Side-chain changes in a minibinder against a bacterial peptidase M15A domain protein

A surface that mixes greasy side chains, exposed backbone and charges of both signs poses a matching problem: a binder must cover the nonpolar parts without stranding the polar groups beside them. Here that surface belongs to a bacterial Peptidase M15A C-terminal domain-containing protein, which a 94-residue minibinder meets with its third and fourth helices.

Target sequence: MQKSKYFKGKELVSPEVYKIYGEEAIKFIAKDILIFLDLLREDLGVPILVNRPSVGITQRGLRTTIDSIVKDKVKNNKLYLSAHVLGRGVDFEVPSMDMKKVYERIINNPRRYSMITRIEDPNVTLAKGYIHVDNMETGKNGIYIFKP

Starting binder: MMEKLKEAMGKIYRLQEMIDNEASAEDLIAQIDEIIAVLKEMYAESGNALVRRMLHFAYYLKSFIAAGGNKKLELRNIARKLRELGERLYEDLQ

Structure prediction before any mutation:
């Protein structure tokens, strides 16, 4: 059950979470996020990348409150809540495809990708080369395009 | 472990109901403290990774409320995470 066809816990959790829990940490990620990643991977037929710790990309999946990015946000904003801290959010890239087309596929097929509830505004995330999705509760229908 | 998990889950379901009914910060924190007490016993007996993670989010929710967090959707999202970890542990113990 707490498996992904295409993704391992090492790619989906920060190095600090992985150091403590190993591959068991995949159990901390919302099932719907794993289902989404596998479904999109099959739909696109090409690799989807999340974390790449060997090149310093470590915060695209599950974060813990001891990660430097989370500590900085907590010190600057006492009331910090992130889909990534809850294991409900993921940032990803698809190196072999136009990211704008990947984004459009998701928002134009909300029933197929109904396991996610939010996608981040593309004006910032696509310029940085990634897409963010999550399954945070919104009270809205479909996939809500949000600005942080 | 299973009996204590069922006790903790009952208290978590009550916490969710309390959030939905807009219970006071004081009442929410008291309920979270009851959940923490059961989870601490479970962790002391087992060292289980999911119990450790449930403790993490119980403390996180408590701190969030103590800092003035009172938006229903935010509280619901954190409490939902706590519940889902417990449900995952229940599946593991089957």

All structures and outcomes here are computed predictions, and no affinity is measured. Each mutant is made from the current lead, the best design so far, initially the starting binder.

1. Binder E91, on helix 4, forms a salt bridge with target K31. How does E91I affect predicted binding? Negatively. Isoleucine finds no lasting partner, and binder R52, H56 and F57 each lose an interaction too. A hydrocarbon probably cannot replace the attraction between carboxylate and lysine.

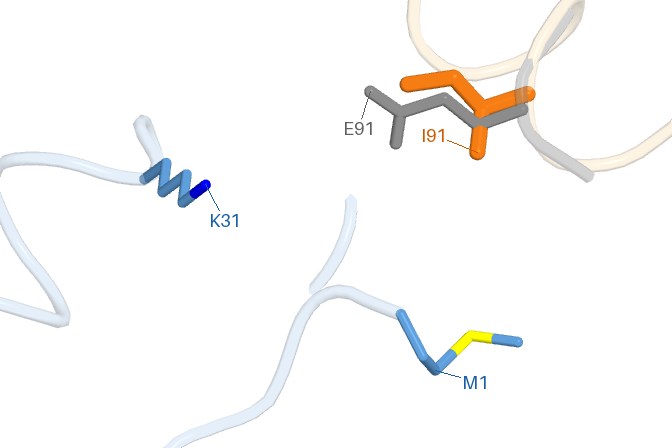
E91I beside target M1 and K31, with the old side chain gray, the new one orange and target residues blue. In every panel, a dashed line is a polar contact in that particular model; some don't hold up in repeat predictions, and the text doesn't count them.

2. Binder R88, on helix 4, lies against target Q2 and K27, close to the positive K31. Is R88V expected to bind better or worse than the current lead? Better, and it is carried forward. Valine still touches target K27, so the likely benefit is shedding charge repulsion while keeping some packing.

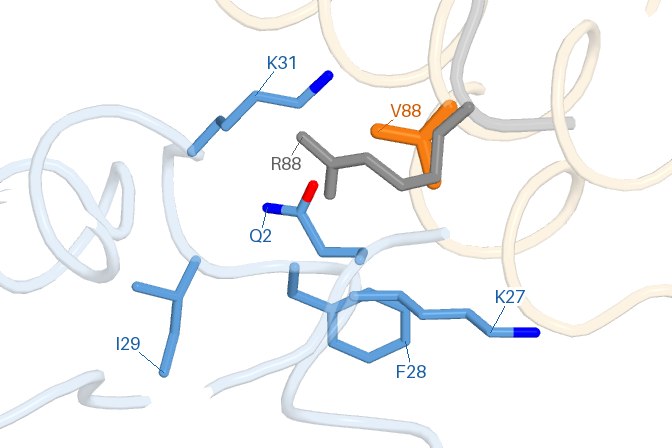
R88V with target Q2, K27, F28, I29 and K31.

3. Binder R76, on helix 4, pairs with the negative E137 in a target loop. Would R76Y be predicted to bind less well than the current lead? Yes, less well. Tyrosine rests against target E137, but the binder shifts and its R52 stops packing against target Y21. The lost salt bridge may have helped hold the binder in position.

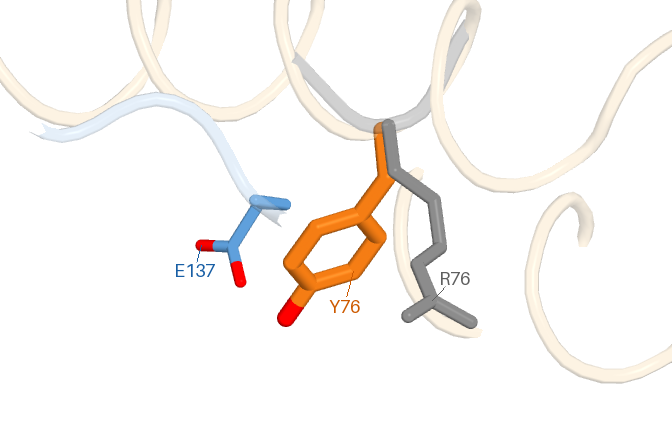
R76Y with target E137.

4. Binder L85, on helix 4, meets the ring of target F28. What does L85F do to modelled binding? It weakens it. Phenylalanine still touches target F28, while binder R52 loses its packing with target Y21. The contacts leave the cause unclear, though a larger, stiffer side chain may fit less comfortably.

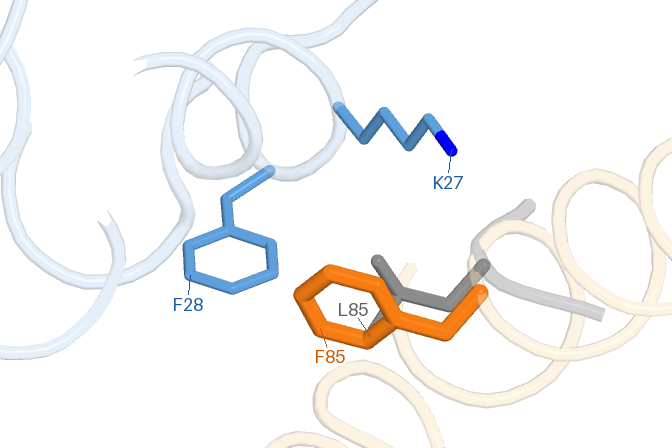
L85F with target K27 and F28.

5. Binder K81, on helix 4, touches target L86 and hydrogen-bonds to the backbone of target F28 and L86. Should someone ordering K81T expect better or worse binding than from the current lead? Far better, by prediction, and the change joins R88V. Threonine keeps the contact with target L86 and hydrogen-bonds to target R88. Binder R53 gains a hydrogen bond to the backbone of target V85, while binder R80 loses one to that of target N135. A short, neutral hydroxyl side chain plausibly suits the target's arginine better than a long cation does.

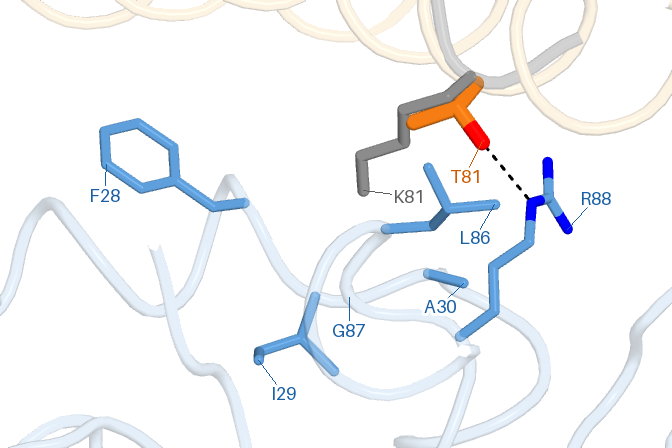
K81T with target F28, L86, G87 and R88 among its neighbours.

6. Binder F57, on helix 3, leans on target L86. Would F57I bind less well in the model than the current lead? No, it is predicted to bind better, and the lead now carries R88V+K81T+F57I. Isoleucine only grazes target V85 and L86, but binder I78 now reaches target L86. Removing the ring may let the neighbouring helix settle against the target.

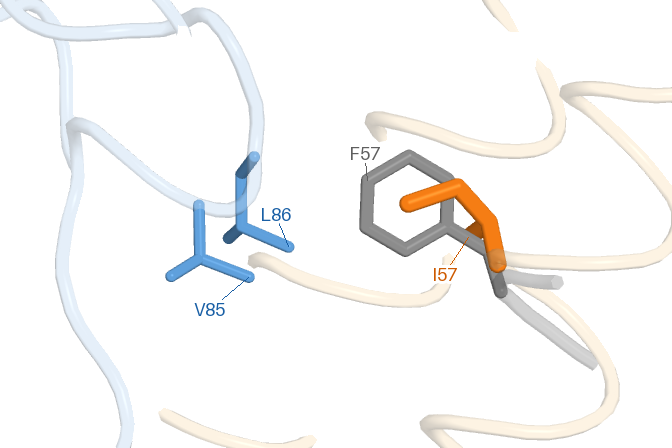
F57I with target V85 and L86.

7. Binder R53, on helix 3, lies along target F28 and hydrogen-bonds to the backbone of target V85. How does computed binding respond to R53T? It drops. Threonine keeps the ring contact but not the hydrogen bond. Binder A49 replaces binder L85 against target F28, and binder V88 loses a contact with target Q2. Threonine is probably too short to reach the backbone as arginine does.

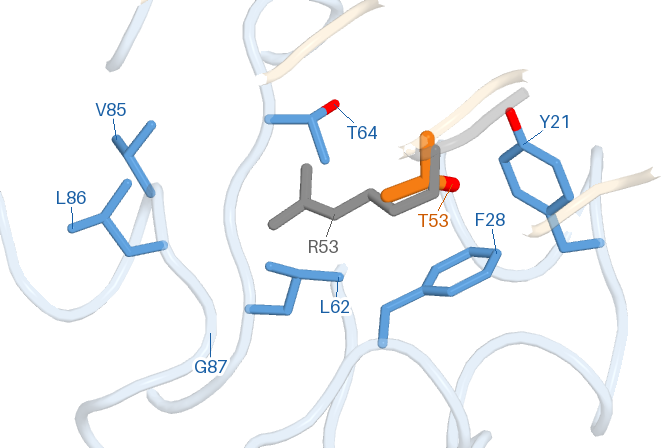
R53T with nearby target residues, including Y21, F28 and V85.

8. Binder A49, on helix 3, touches target Y21. Is A49H predicted to bind better or worse than the current lead? Neither; it is about the same, so alanine stays. Histidine keeps that contact and adds packing and a hydrogen bond with target E24. Elsewhere, binder E91 loses its bridge to target K31, and binder D92 escapes the like charge of target E24. These gains and losses may cancel.

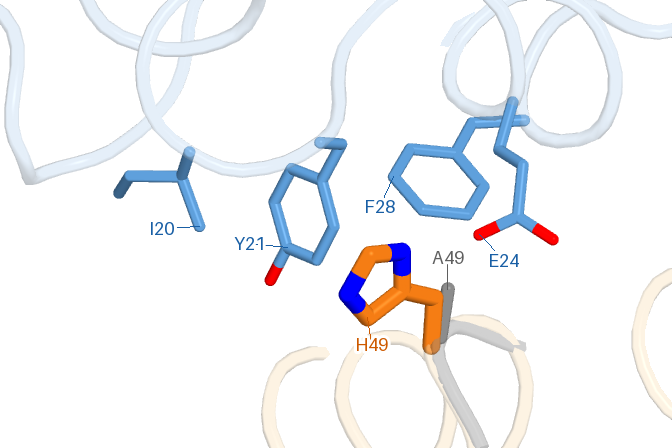
A49H with target I20, Y21, E24 and F28.

9. Binder N77, on helix 4, sits against target M136 and E137, hydrogen-bonding to the latter's backbone. Would N77D be expected to bind less well? No, about as well. Aspartate preserves these interactions but puts a negative charge near target E137. Binder R76 gains packing on that glutamate and may offset the repulsion, while binder R80 loses packing on target R88.

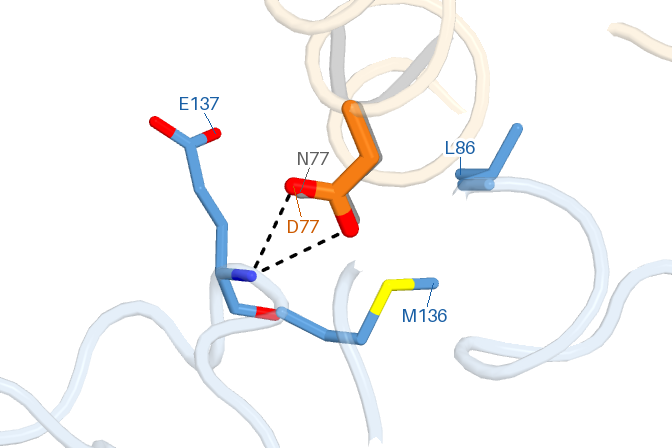
N77D with target L86, M136 and E137.

10. Binder R52, on helix 3, both packs against and hydrogen-bonds to target Y21. How is predicted binding affected by R52T? It isn't, really. Threonine retains only the packing, and target F28 trades contact with binder L85 for binder A49. The hydrogen bond appears dispensable.

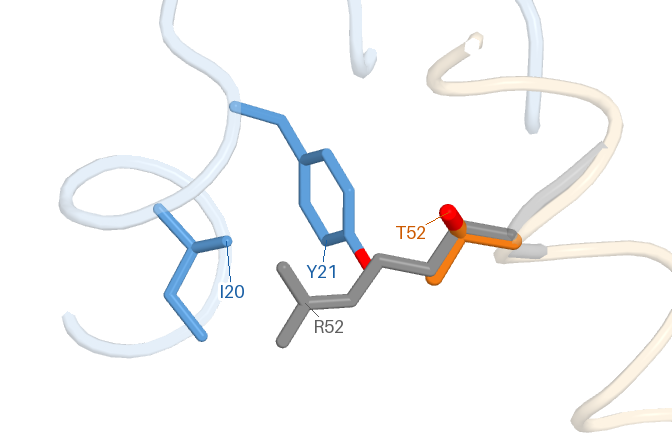
R52T with target I20 and Y21.

11. The current lead therefore still has R52 against target Y21. Does R52S bind better or worse in the model? Neither, it is about level. Serine keeps both packing and hydrogen bond, with the same exchange at target F28. Arginine's length and charge seem to add little here.

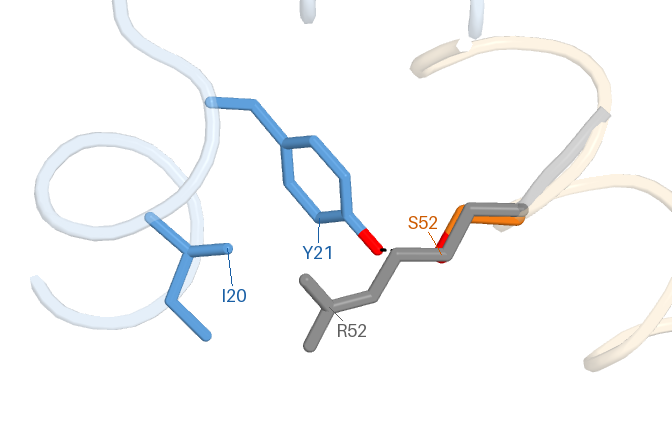
R52S with target I20 and Y21.

12. Binder D92, on helix 4, touches and salt-bridges target K27, near the negative target E24. Would D92E lower predicted binding? No, it stays about the same. The longer glutamate keeps both interactions with the lysine and avoids the nearby acid, which suggests that this repulsion costs little.

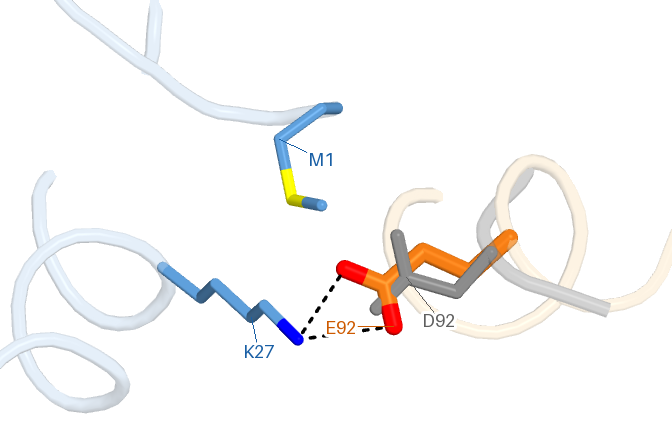
D92E with target M1 and K27.

13. Binder F64, on helix 3, covers L79 and L81 in a target loop. What is the computed effect of F64Y? Hardly any. Tyrosine touches only target L79, and the bridge from binder E91 to target K31 disappears. The contacts do not explain why these losses are tolerated.

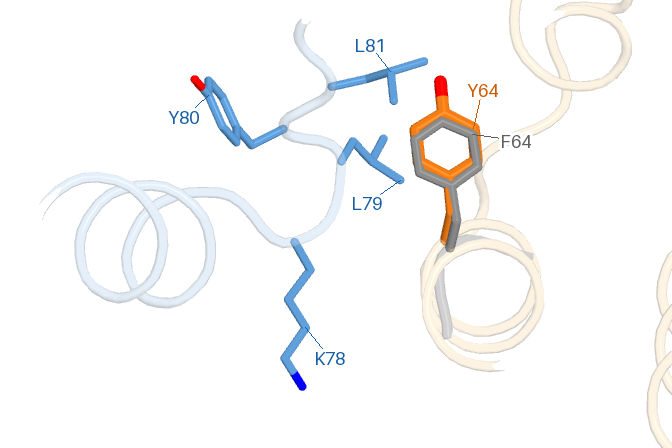
F64Y with target K78, L79, Y80 and L81.

14. In the current lead, V88 contacts target Q2 and K27. Would an order for V88W be expected to yield a stronger or weaker binder? Neither, one much the same. Tryptophan spreads across target M1, K27, K31 and L34 without improving on valine. Avoiding positive charge seems to matter more here than covering extra surface.

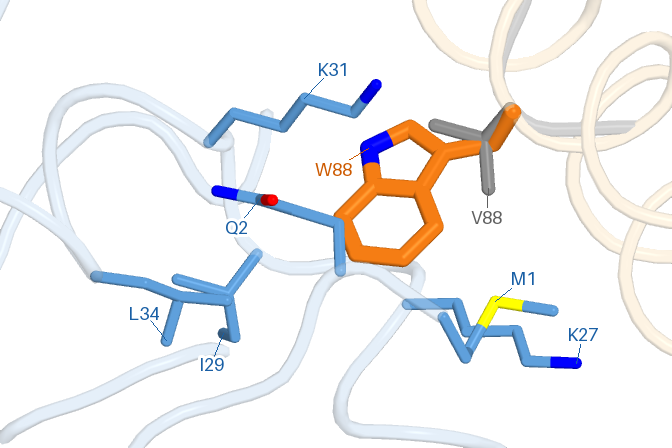
V88W with target M1, Q2, K27, I29, K31 and L34.

15. Binder R52 still supplies packing and a hydrogen bond to target Y21. Is R52A predicted to bind less well? No, about as well. Even alanine touches that ring, and binder A49 again takes over from binder L85 at target F28. Together with threonine and serine, it suggests that modest packing is enough here.

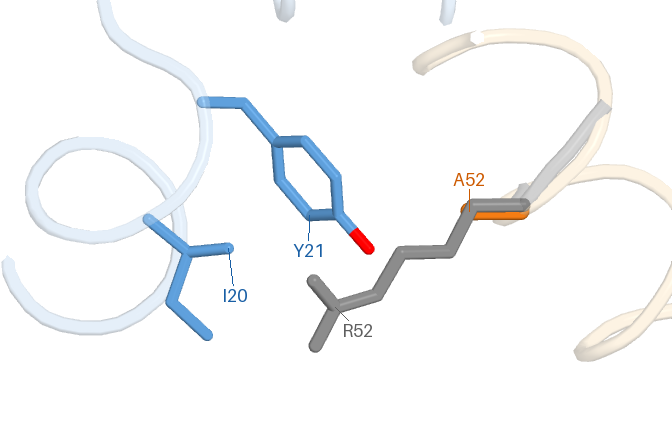
R52A with target I20 and Y21.

16. Binder H56, on helix 3, has no persistent target contact in the current lead. How does H56E alter modelled binding? Not appreciably. Glutamate gains a hydrogen bond to target Y21, which may only repay the cost of taking both groups partly out of water.

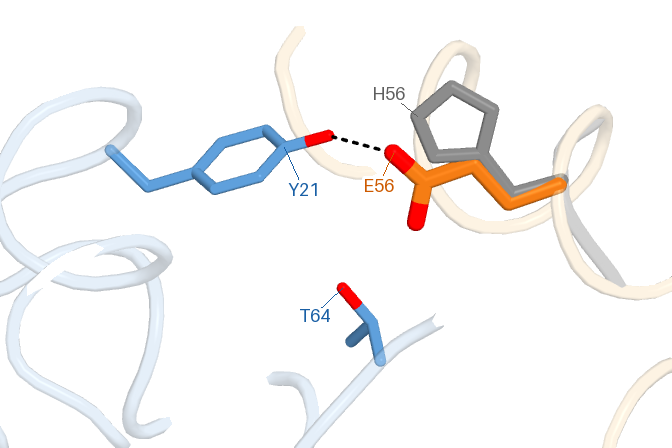
H56E with target Y21 and T64.

17. Binder Y60, on helix 3, rests on target T65 and V85 and hydrogen-bonds to the backbone of target Y80. Is Y60W expected to bind better or worse than the current lead? Neither, so tyrosine stays. Tryptophan adds packing with target V70, V74 and Y80 but gives up the hydrogen bond, plausibly an even trade.

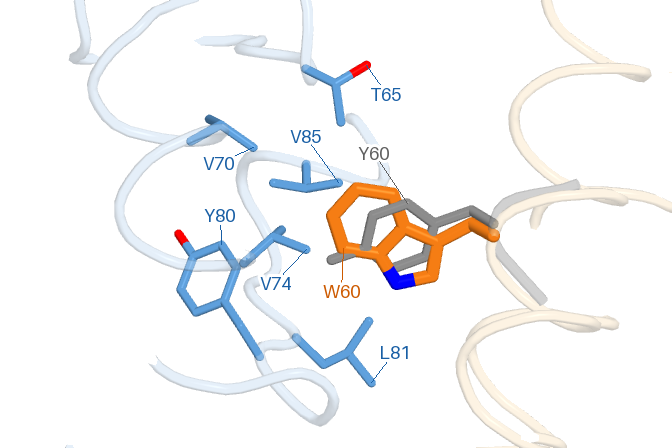
Y60W with target T65, V70, V74, Y80, L81 and V85.

The best design of the series is R88V+K81T+F57I, with a confidently modelled interface and far better predicted binding than the starting binder.

Final sequence: MMEKLKEAMGKIYRLQEMIDNEASAEDLIAQIDEIIAVLKEMYAESGNALVRRMLHIAYYLKSFIAAGGNKKLELRNIARTLRELGEVLYEDLQ

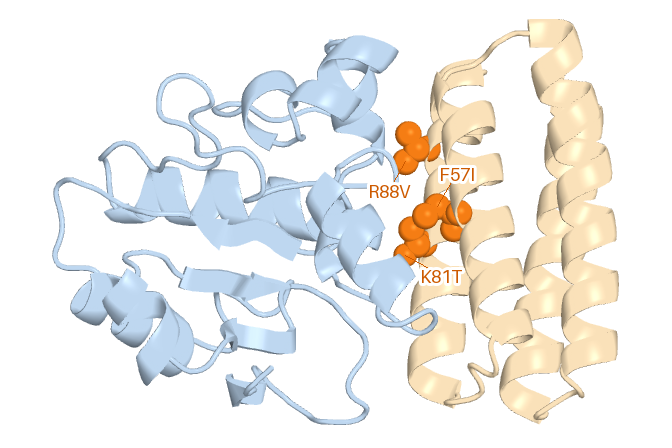
The final complex, with the target pale blue, the binder pale orange and side chains that differ from the start as orange spheres.

The predictions favor nonpolar packing bordered by well-matched polar groups. Binder L50, R53 and L85 cover target F28, while binder Y60, F64 and I78 cover the target's L79, L81, V85 and L86. Around them, binder R76, E84, E91 and D92 pair with target E137, R88, K31 and K27, respectively.

On the binder, the largest predicted gain comes from small, neutral threonine at 81. The models also favor an uncharged residue at 88, aliphatic side chains over phenylalanine at 57 and 85, arginine's reach at 53 and its charge at 76. Glutamate is preferred to isoleucine at 91, although its salt bridge can lapse without penalty. Position 52 accepts small residues, and the changes tried at 49, 56, 60, 64, 77 and 92 make little difference. The things to avoid are positive charge at 81 and 88, stripping the long polar side chains from 53, 76 and 91, and assuming that more contacts alone will improve predicted binding.